# Designing a nanobody against a PIN domain-containing protein

The target is a PIN domain-containing protein from Planctomycetota: MTENKILTYVDANILIAAARGRDDIHQRAMKILDDPNREFTASEFLRLEVLPKPLFNKLNDEAEFYEAFFETIEKWASNFQDIVKDAYKYAVRHGLSALDALHVASALTVGADEFVTGEKPTKPINSVSALKIHSIHSE

The starting nanobody, numbered sequentially along its chain like the target: DVQLQASGGGSVQAGGSLRLSCVASQNISAFHILGWYRQVPGSQRERVALIFGRRTAQAGSVEGRFTISRDNAKNSIYLQMNNLKPEDSAVYYCRAFDSGDYWGQGTQVTVSS

Predicted structure:
Amino acid sequence: MTENKILTYVDANILIAAARGRDDIHQRAMKILDDPNREFTASEFLRLEVLPKPLFNKLNDEAEFYEAFFETIEKWASNFQDIVKDAYKYAVRHGLSALDALHVASALTVGADEFVTGEKPTKPINSVSALKIHSIHSE
Amino acid sequence: DVQLQASGGGSVQAGGSLRLSCVASQNISAFHILGWYRQVPGSQRERVALIFGRRTAQAGSVEGRFTISRDNAKNSIYLQMNNLKPEDSAVYYCRAFDSGDYWGQGTQVTVSS
Repeated sequence: MTENKILTYVDANILIAAARGRDDIHQRAMKILDDPNREFTASEFLRLEVLPKPLFNKLNDEAEFYEAFFETIEKWASNFQDIVKDAYKYAVRHGLSALDALHVASALTVGADEFVTGEKPTKPINSVSALKIHSIHSE
Repeated sequence: DVQLQASGGGSVQAGGSLRLSCVASQNISAFHILGWYRQVPGSQRERVALIFGRRTAQAGSVEGRFTISRDNAKNSIYLQMNNLKPEDSAVYYCRAFDSGDYWGQGTQVTVSS
């Protein structure tokens, strides 16, 4: 049963801002994550980006935040070989870093309505017209 | 430090219902992550249900049967357990997590066939 929620893929910097800080970007990231009108989706690329470093450095509070977020995710991007192929194309077309390209391709593959990032609106990821990109950098 | 007091366990027949309660010594509105876990002797503790902000998740084995909720005014976390099965028999622990990690003492649930 669908509740007319916006299916949202968040960039790693959204999760990091939510898990670490208490500044304006942290508050804006938490506002996204606590929005009742949004349902979140993710990929194993996102998990790989945010979890290993805090686990290695014994930052258990930060790691538990990410693990709890991922536990609420019902829709996970899959078809990893196709995602990597598409990520390459988006990286070439838009000048994206490898991880940004993988996140864009994952969001498209899972059918996300929205991609939320903490990057500046002038950054290449904001030129991807195939996704509705929402930047919280300057809100 | 936060103290969590779990209650509501007991013995029921298969198909029955129980409601577990967990009362915190402090205002739980500050906790972004709340949960219920269970453990059978000789096994690892497993997550049963989770609240992350405004969202909930349930383990697949209990989906559709168990519902986690919170009542910030009563500093309480609940687990409504319906259509109980013998395999649900375990000690159930509540958890509150934010800048610290706090666990209740556990409450025994026993489901007979």

All structures, and all verdicts on whether a change helps, harms or preserves binding, are computed rather than measured.

## Design 1

Changing F to I at position 52, in the binder's CDR2, sharply reduces predicted affinity. In the baseline, the best design so far, F52 rests against the target's helical residues F65, A68, F69 and T72. The smaller, branched isoleucine probably cannot cover this largely nonpolar patch, and no reliable complex is obtained.

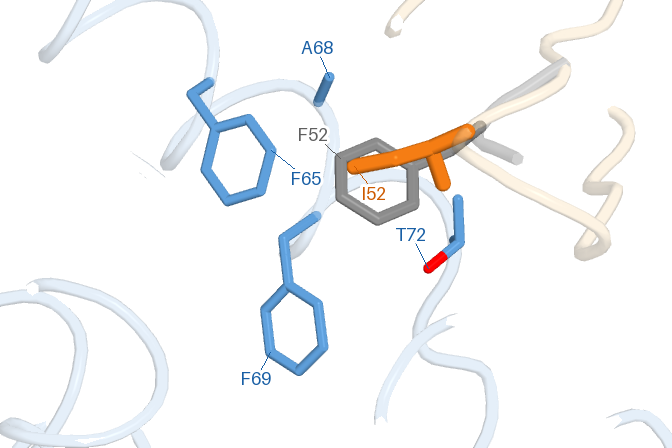
F to I at position 52 beside target F65, A68, F69 and T72, with the old side chain gray, the new one orange and the target's residues blue. In every panel, a dashed line is a polar contact in that particular model; the description keeps to bonds found in a majority of the models.

## Design 2

As far as predicted binding goes, R to K at position 54 is roughly neutral. This CDR2 arginine hydrogen-bonds to the backbone of target D34 and lies against P36, whereas lysine only grazes D34. The arginine's contacts therefore seem to add little overall, and the baseline stays.

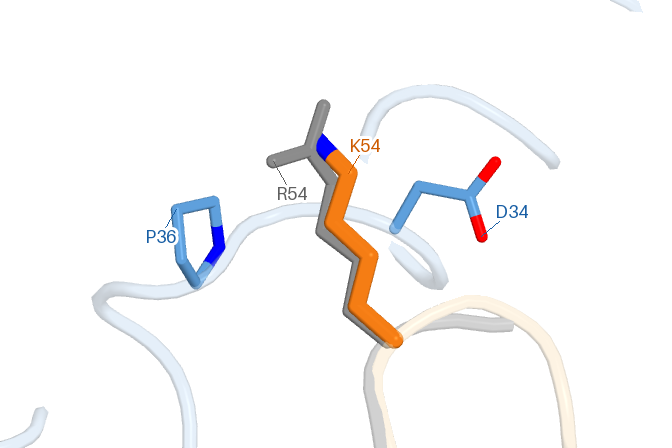
R to K at position 54, with target D34 and P36.

## Design 3

Carrying F to Y at position 52, the binder is predicted to interact far more weakly than the baseline. Tyrosine keeps the ring that meets target F65, A68, F69 and T72, yet its binding mode is uncertain. The added hydroxyl may be too bulky or too polar for this site.

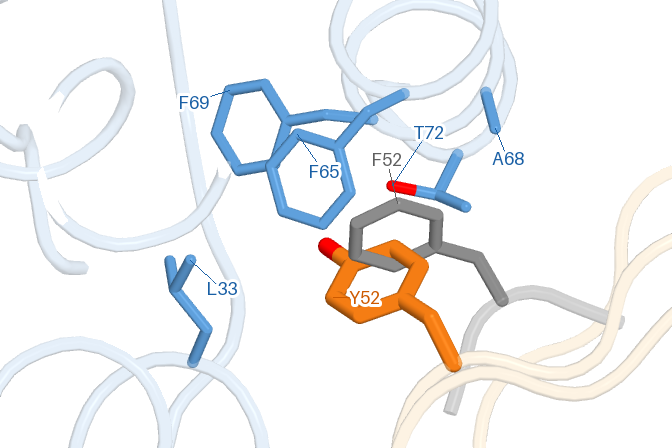
F to Y at position 52, with target L33, F65, A68, F69 and T72.

## Design 4

Should F to D at position 97 be made, recognition of the target is expected to continue much as before. This CDR3 phenylalanine leans on target D61 and E64, and aspartate puts a negative charge near both. Since even this mismatch is tolerated, the ring probably contributes little. The baseline is retained.

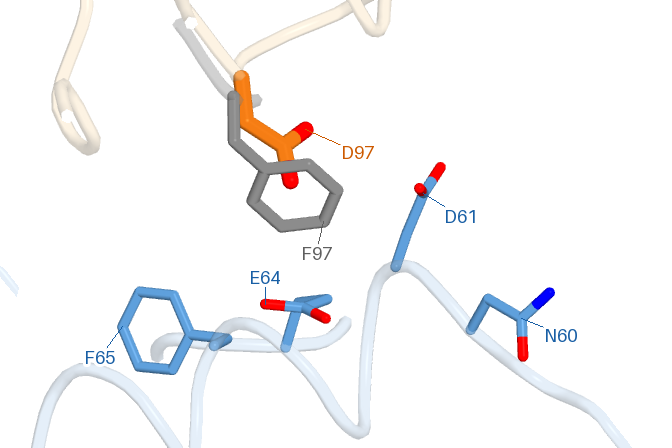
F to D at position 97, with target N60, D61, E64 and F65.

## Design 5

Changing F to A at position 97 may render the binder more potent than the baseline, the prediction indicates. Alanine gives up the ring's contacts with target D61 and E64 and makes no steady ones of its own, while binder I33 now reaches E64. Removing bulk may let the surfaces settle together, a benefit that aspartate's repulsion could have cancelled. This design becomes the baseline.

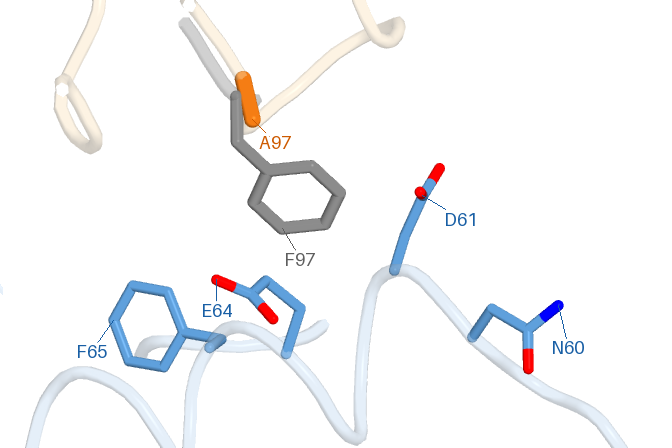
F to A at position 97, with target N60, D61, E64 and F65.

## Design 6

The variant with H to I at position 32 and T to N at position 56 loses much of its predicted affinity. In the baseline, H32 of CDR1 sits against target M30, and T56 of CDR2 just brushes T72. The variant has no dependable placement on the target, and either change could be responsible.

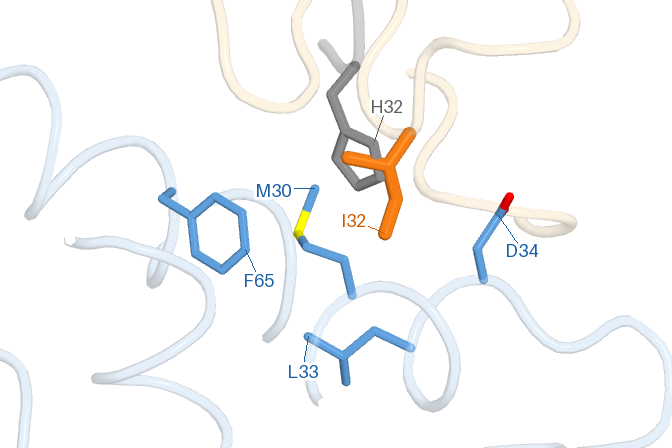
H to I at position 32, with target M30, L33, D34 and F65.

## Design 7

Predicted affinity after L to P at position 50 and T to S at position 56 is greatly reduced. L50 of CDR2 lies against target A68 and E71, while T56 makes only glancing contact with T72. Proline may both remove that packing and distort the backbone, but the complex is uncertain and serine's share is unknown.

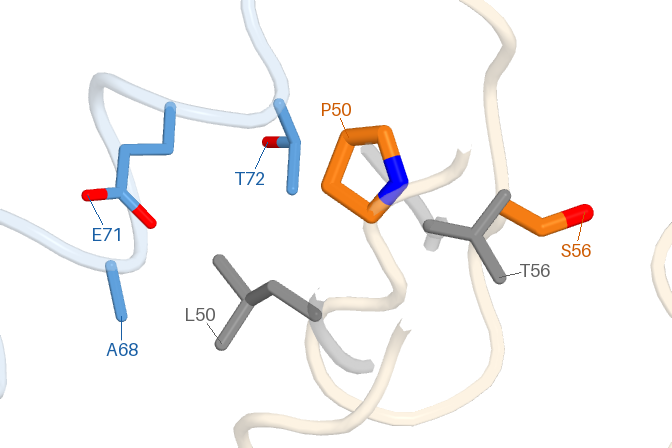
L to P at position 50 and T to S at position 56, with target A68, E71 and T72.

## Design 8

For predicted binding, combining H to S at position 32 with Q to Y at position 58 is strongly detrimental. Serine may be too short to replace H32 against target M30, and tyrosine adds bulk at a CDR2 site with no lasting target contact. No convincing complex emerges, and the two effects cannot be separated.

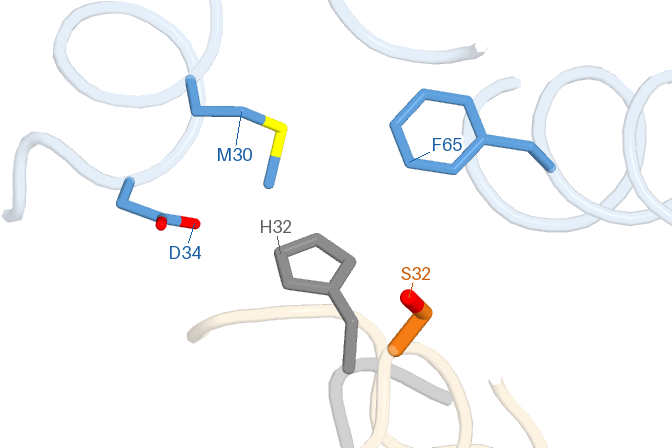
H to S at position 32, laid onto the baseline's pose, with target M30, D34 and F65.

## Design 9

With T to I at position 56, the modelled interaction is far weaker than that of the baseline. T56 scarcely meets target T72, so contacts do not explain why the variant cannot be placed reliably. Isoleucine keeps threonine's branching but lacks its hydroxyl, which might help shape CDR2.

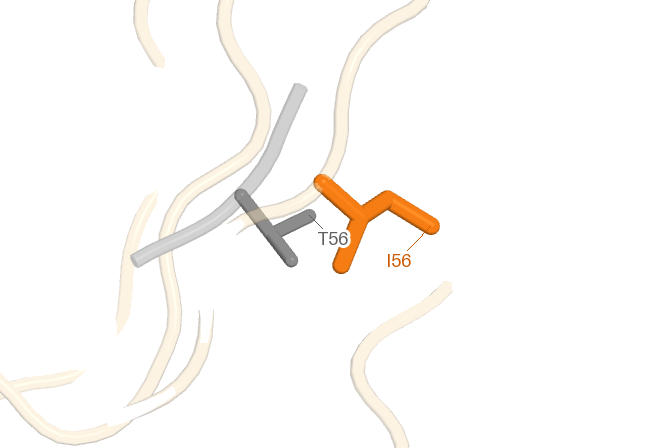
T to I at position 56, with no target residue close enough to be drawn.

## Design 10

If the binder takes F to M at position 52, recognition is predicted to deteriorate severely. Methionine is nonpolar but flexible, and it yields no trustworthy complex. Hydrophobicity alone seems insufficient against target F65, A68, F69 and T72, where phenylalanine offers a flat, rigid face.

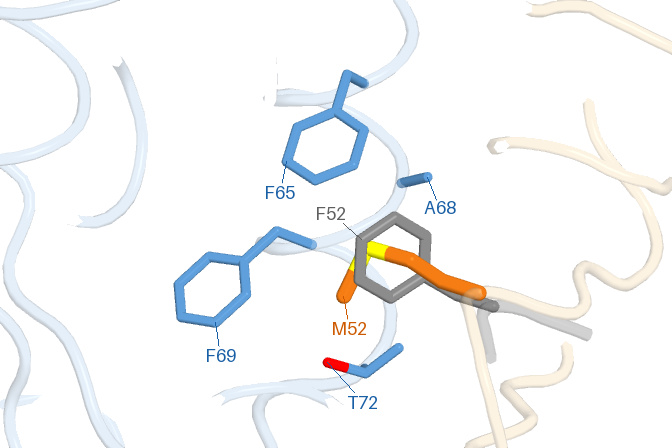
F to M at position 52, with target F65, A68, F69 and T72.

## Design 11

Together, G to L at position 53 and R to Q at position 55 are predicted to make the binder more potent than the baseline. G53 only skims target D34, whereas leucine packs against the nonpolar M30 and L33. R55 hydrogen-bonds to the backbone of target L33, D35 and R38 and touches F40 and T72. Glutamine keeps just the R38 bond and the T72 contact, and binder R54 gains a salt bridge to D34.

The new hydrophobic packing plausibly outweighs the lost hydrogen bonds, although neither CDR2 change can take the credit alone. Both pass into the new baseline.

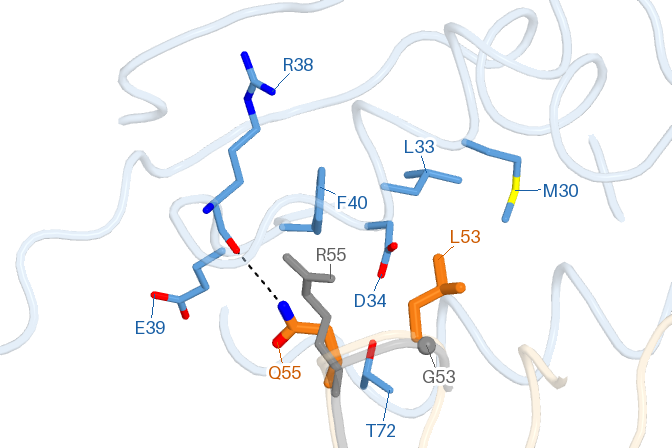
G to L at position 53 and R to Q at position 55, with target M30, L33, D34, R38, F40 and T72.

## Design 12

The variant with I to F at position 33 and L to R at position 50 suffers a large loss of predicted affinity. Binder I33, in CDR1, contacts target E64 and A68, and L50 contacts A68 and E71. Larger side chains may crowd A68, even though arginine could in principle pair with E71. The complex is too uncertain to blame either change.

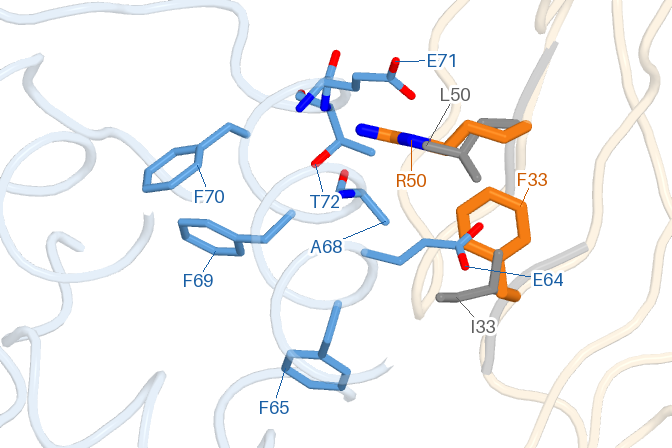
I to F at position 33 and L to R at position 50, laid onto the baseline's pose, with target E64, A68 and E71.

## Design 13

Computed affinity after L to P at position 53 is reduced. Proline touches target L33 and D34 but loses leucine's contact with M30. Binder Q55 trades its hydrogen bond to the R38 backbone for one to the F40 backbone and packs on F40, while binder L50 reaches T72. These gains evidently fall short, suggesting that leucine's reach to M30, or its freer backbone, matters.

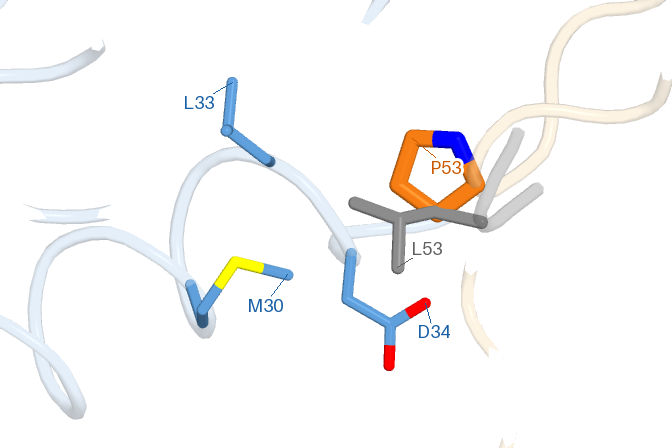
L to P at position 53, with target M30, L33 and D34.

## Design 14

In terms of predicted binding, L to N at position 50 is highly detrimental. Asparagine is close to leucine in size but polar, and its placement on the target is unreliable. Leucine's nonpolar contact with target A68, and probably the hydrocarbon part of E71, appears important. This would also fit the designs containing proline or arginine here.

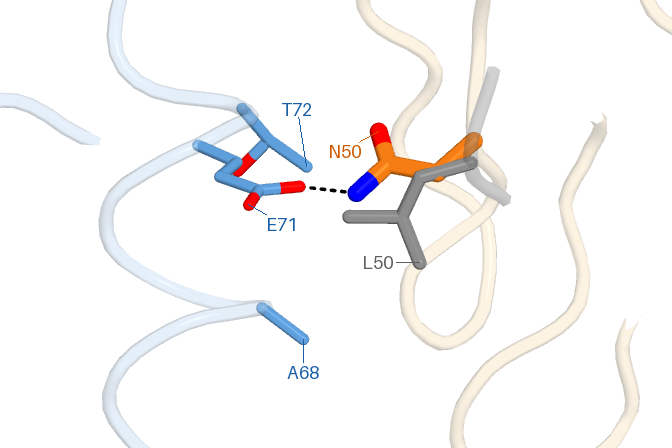
L to N at position 50, with target A68, E71 and T72.

## Design 15

Bearing I to V at position 33 and F to A at position 52, the binder is expected to interact much more weakly than the baseline. Valine shortens the side chain facing target E64 and A68, and alanine removes the ring against F65, A68 and F69. No credible complex results. The earlier changes at position 52 make the missing ring the likelier cause, but valine is not tested alone.

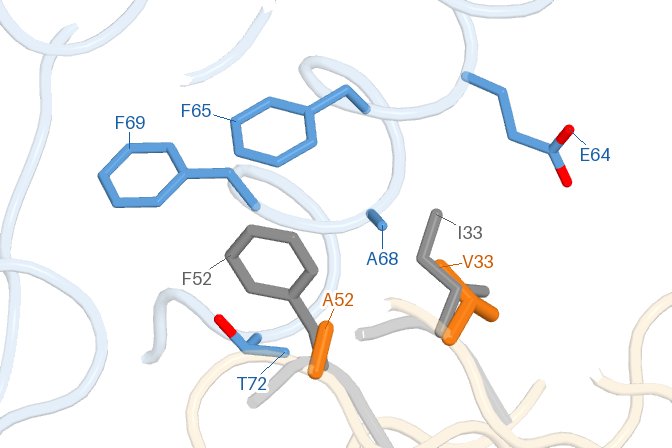
I to V at position 33 and F to A at position 52, laid onto the baseline's pose, with target E64, F65, A68 and F69.

## Design 16

Should T to L at position 56 be made, predicted recognition deteriorates steeply. As with isoleucine, the binding mode becomes uncertain, which the faint contact between T56 and target T72 does not explain. The binder's loop may need a small polar residue here.

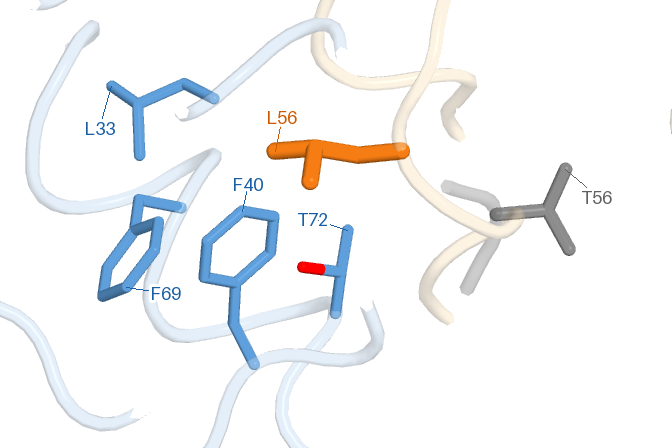
T to L at position 56, laid onto the baseline's pose, with target L33, F40, F69 and T72.

## Design 17

Changing R to A at position 54 may, by the computation, render the binder more potent than the baseline. Arginine has a salt bridge to target D34, hydrogen-bonds to its backbone and packs against D34 and P36. Alanine loses the salt bridge but hydrogen-bonds to D34 through its own backbone and nestles against D34, D35 and P36. Binder Q55 also gains contact with F40.

A short side chain may let CDR2 fit this target loop more closely, which the long lysine would not allow. The change is kept.

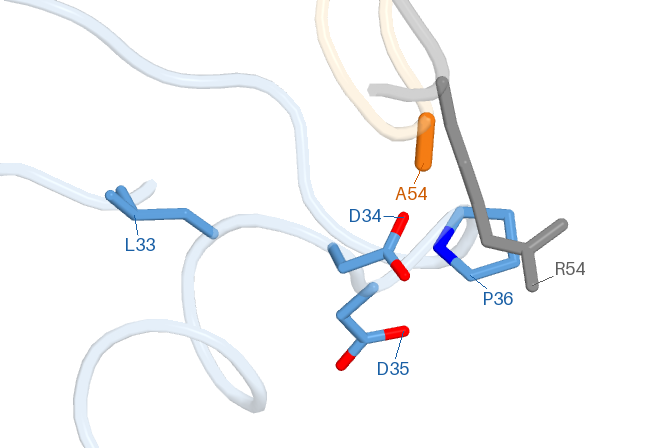
R to A at position 54, with target L33, D34, D35 and P36.

## What the target wants from a binder

Design 17 is the best overall, with a confidently modelled interface and far better predicted binding than the start. It carries L53, A54, Q55 and A97: DVQLQASGGGSVQAGGSLRLSCVASQNISAFHILGWYRQVPGSQRERVALIFLAQTAQAGSVEGRFTISRDNAKNSIYLQMNNLKPEDSAVYYCRAADSGDYWGQGTQVTVSS

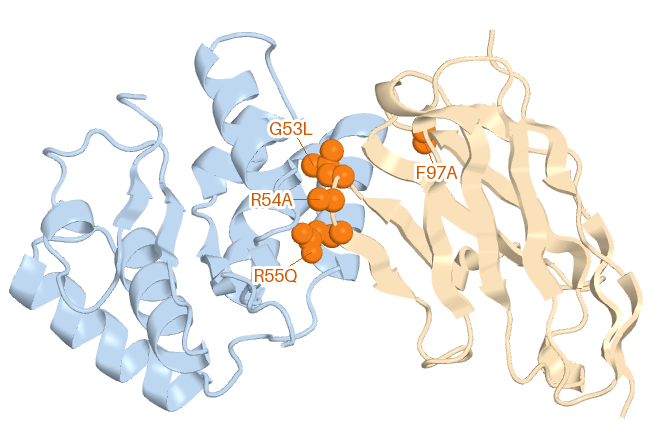
The final complex, with the target pale blue, the binder pale orange and the side chains that differ from the start as orange spheres.

The predictions favor a nonpolar core built on CDR2. Binder position 52 needs phenylalanine against target F65, A68, F69 and T72, and position 50 suits leucine against A68 and E71. Leucine at 53 extends the core to M30 and L33. Beside it, alanine at 54 fits the target's D34 to P36 loop, and glutamine at 55, introduced only together with L53, bonds to the R38 backbone.

Around this core, binder H32 covers target M30, I33 meets E64 and A68, and A57 meets E71 and T72. Binder R47 forms salt bridges with E64 and E71, and R95 with E64. None of these five is changed alone, so their individual worth remains open.

The predictions argue against replacing F52, even with tyrosine, and against asparagine at 50 or proline at 53. Threonine is best kept at 56, where larger nonpolar residues fare badly despite little target contact. At 54 and 97, they favor a small, uncharged side chain over a bulky or charged one.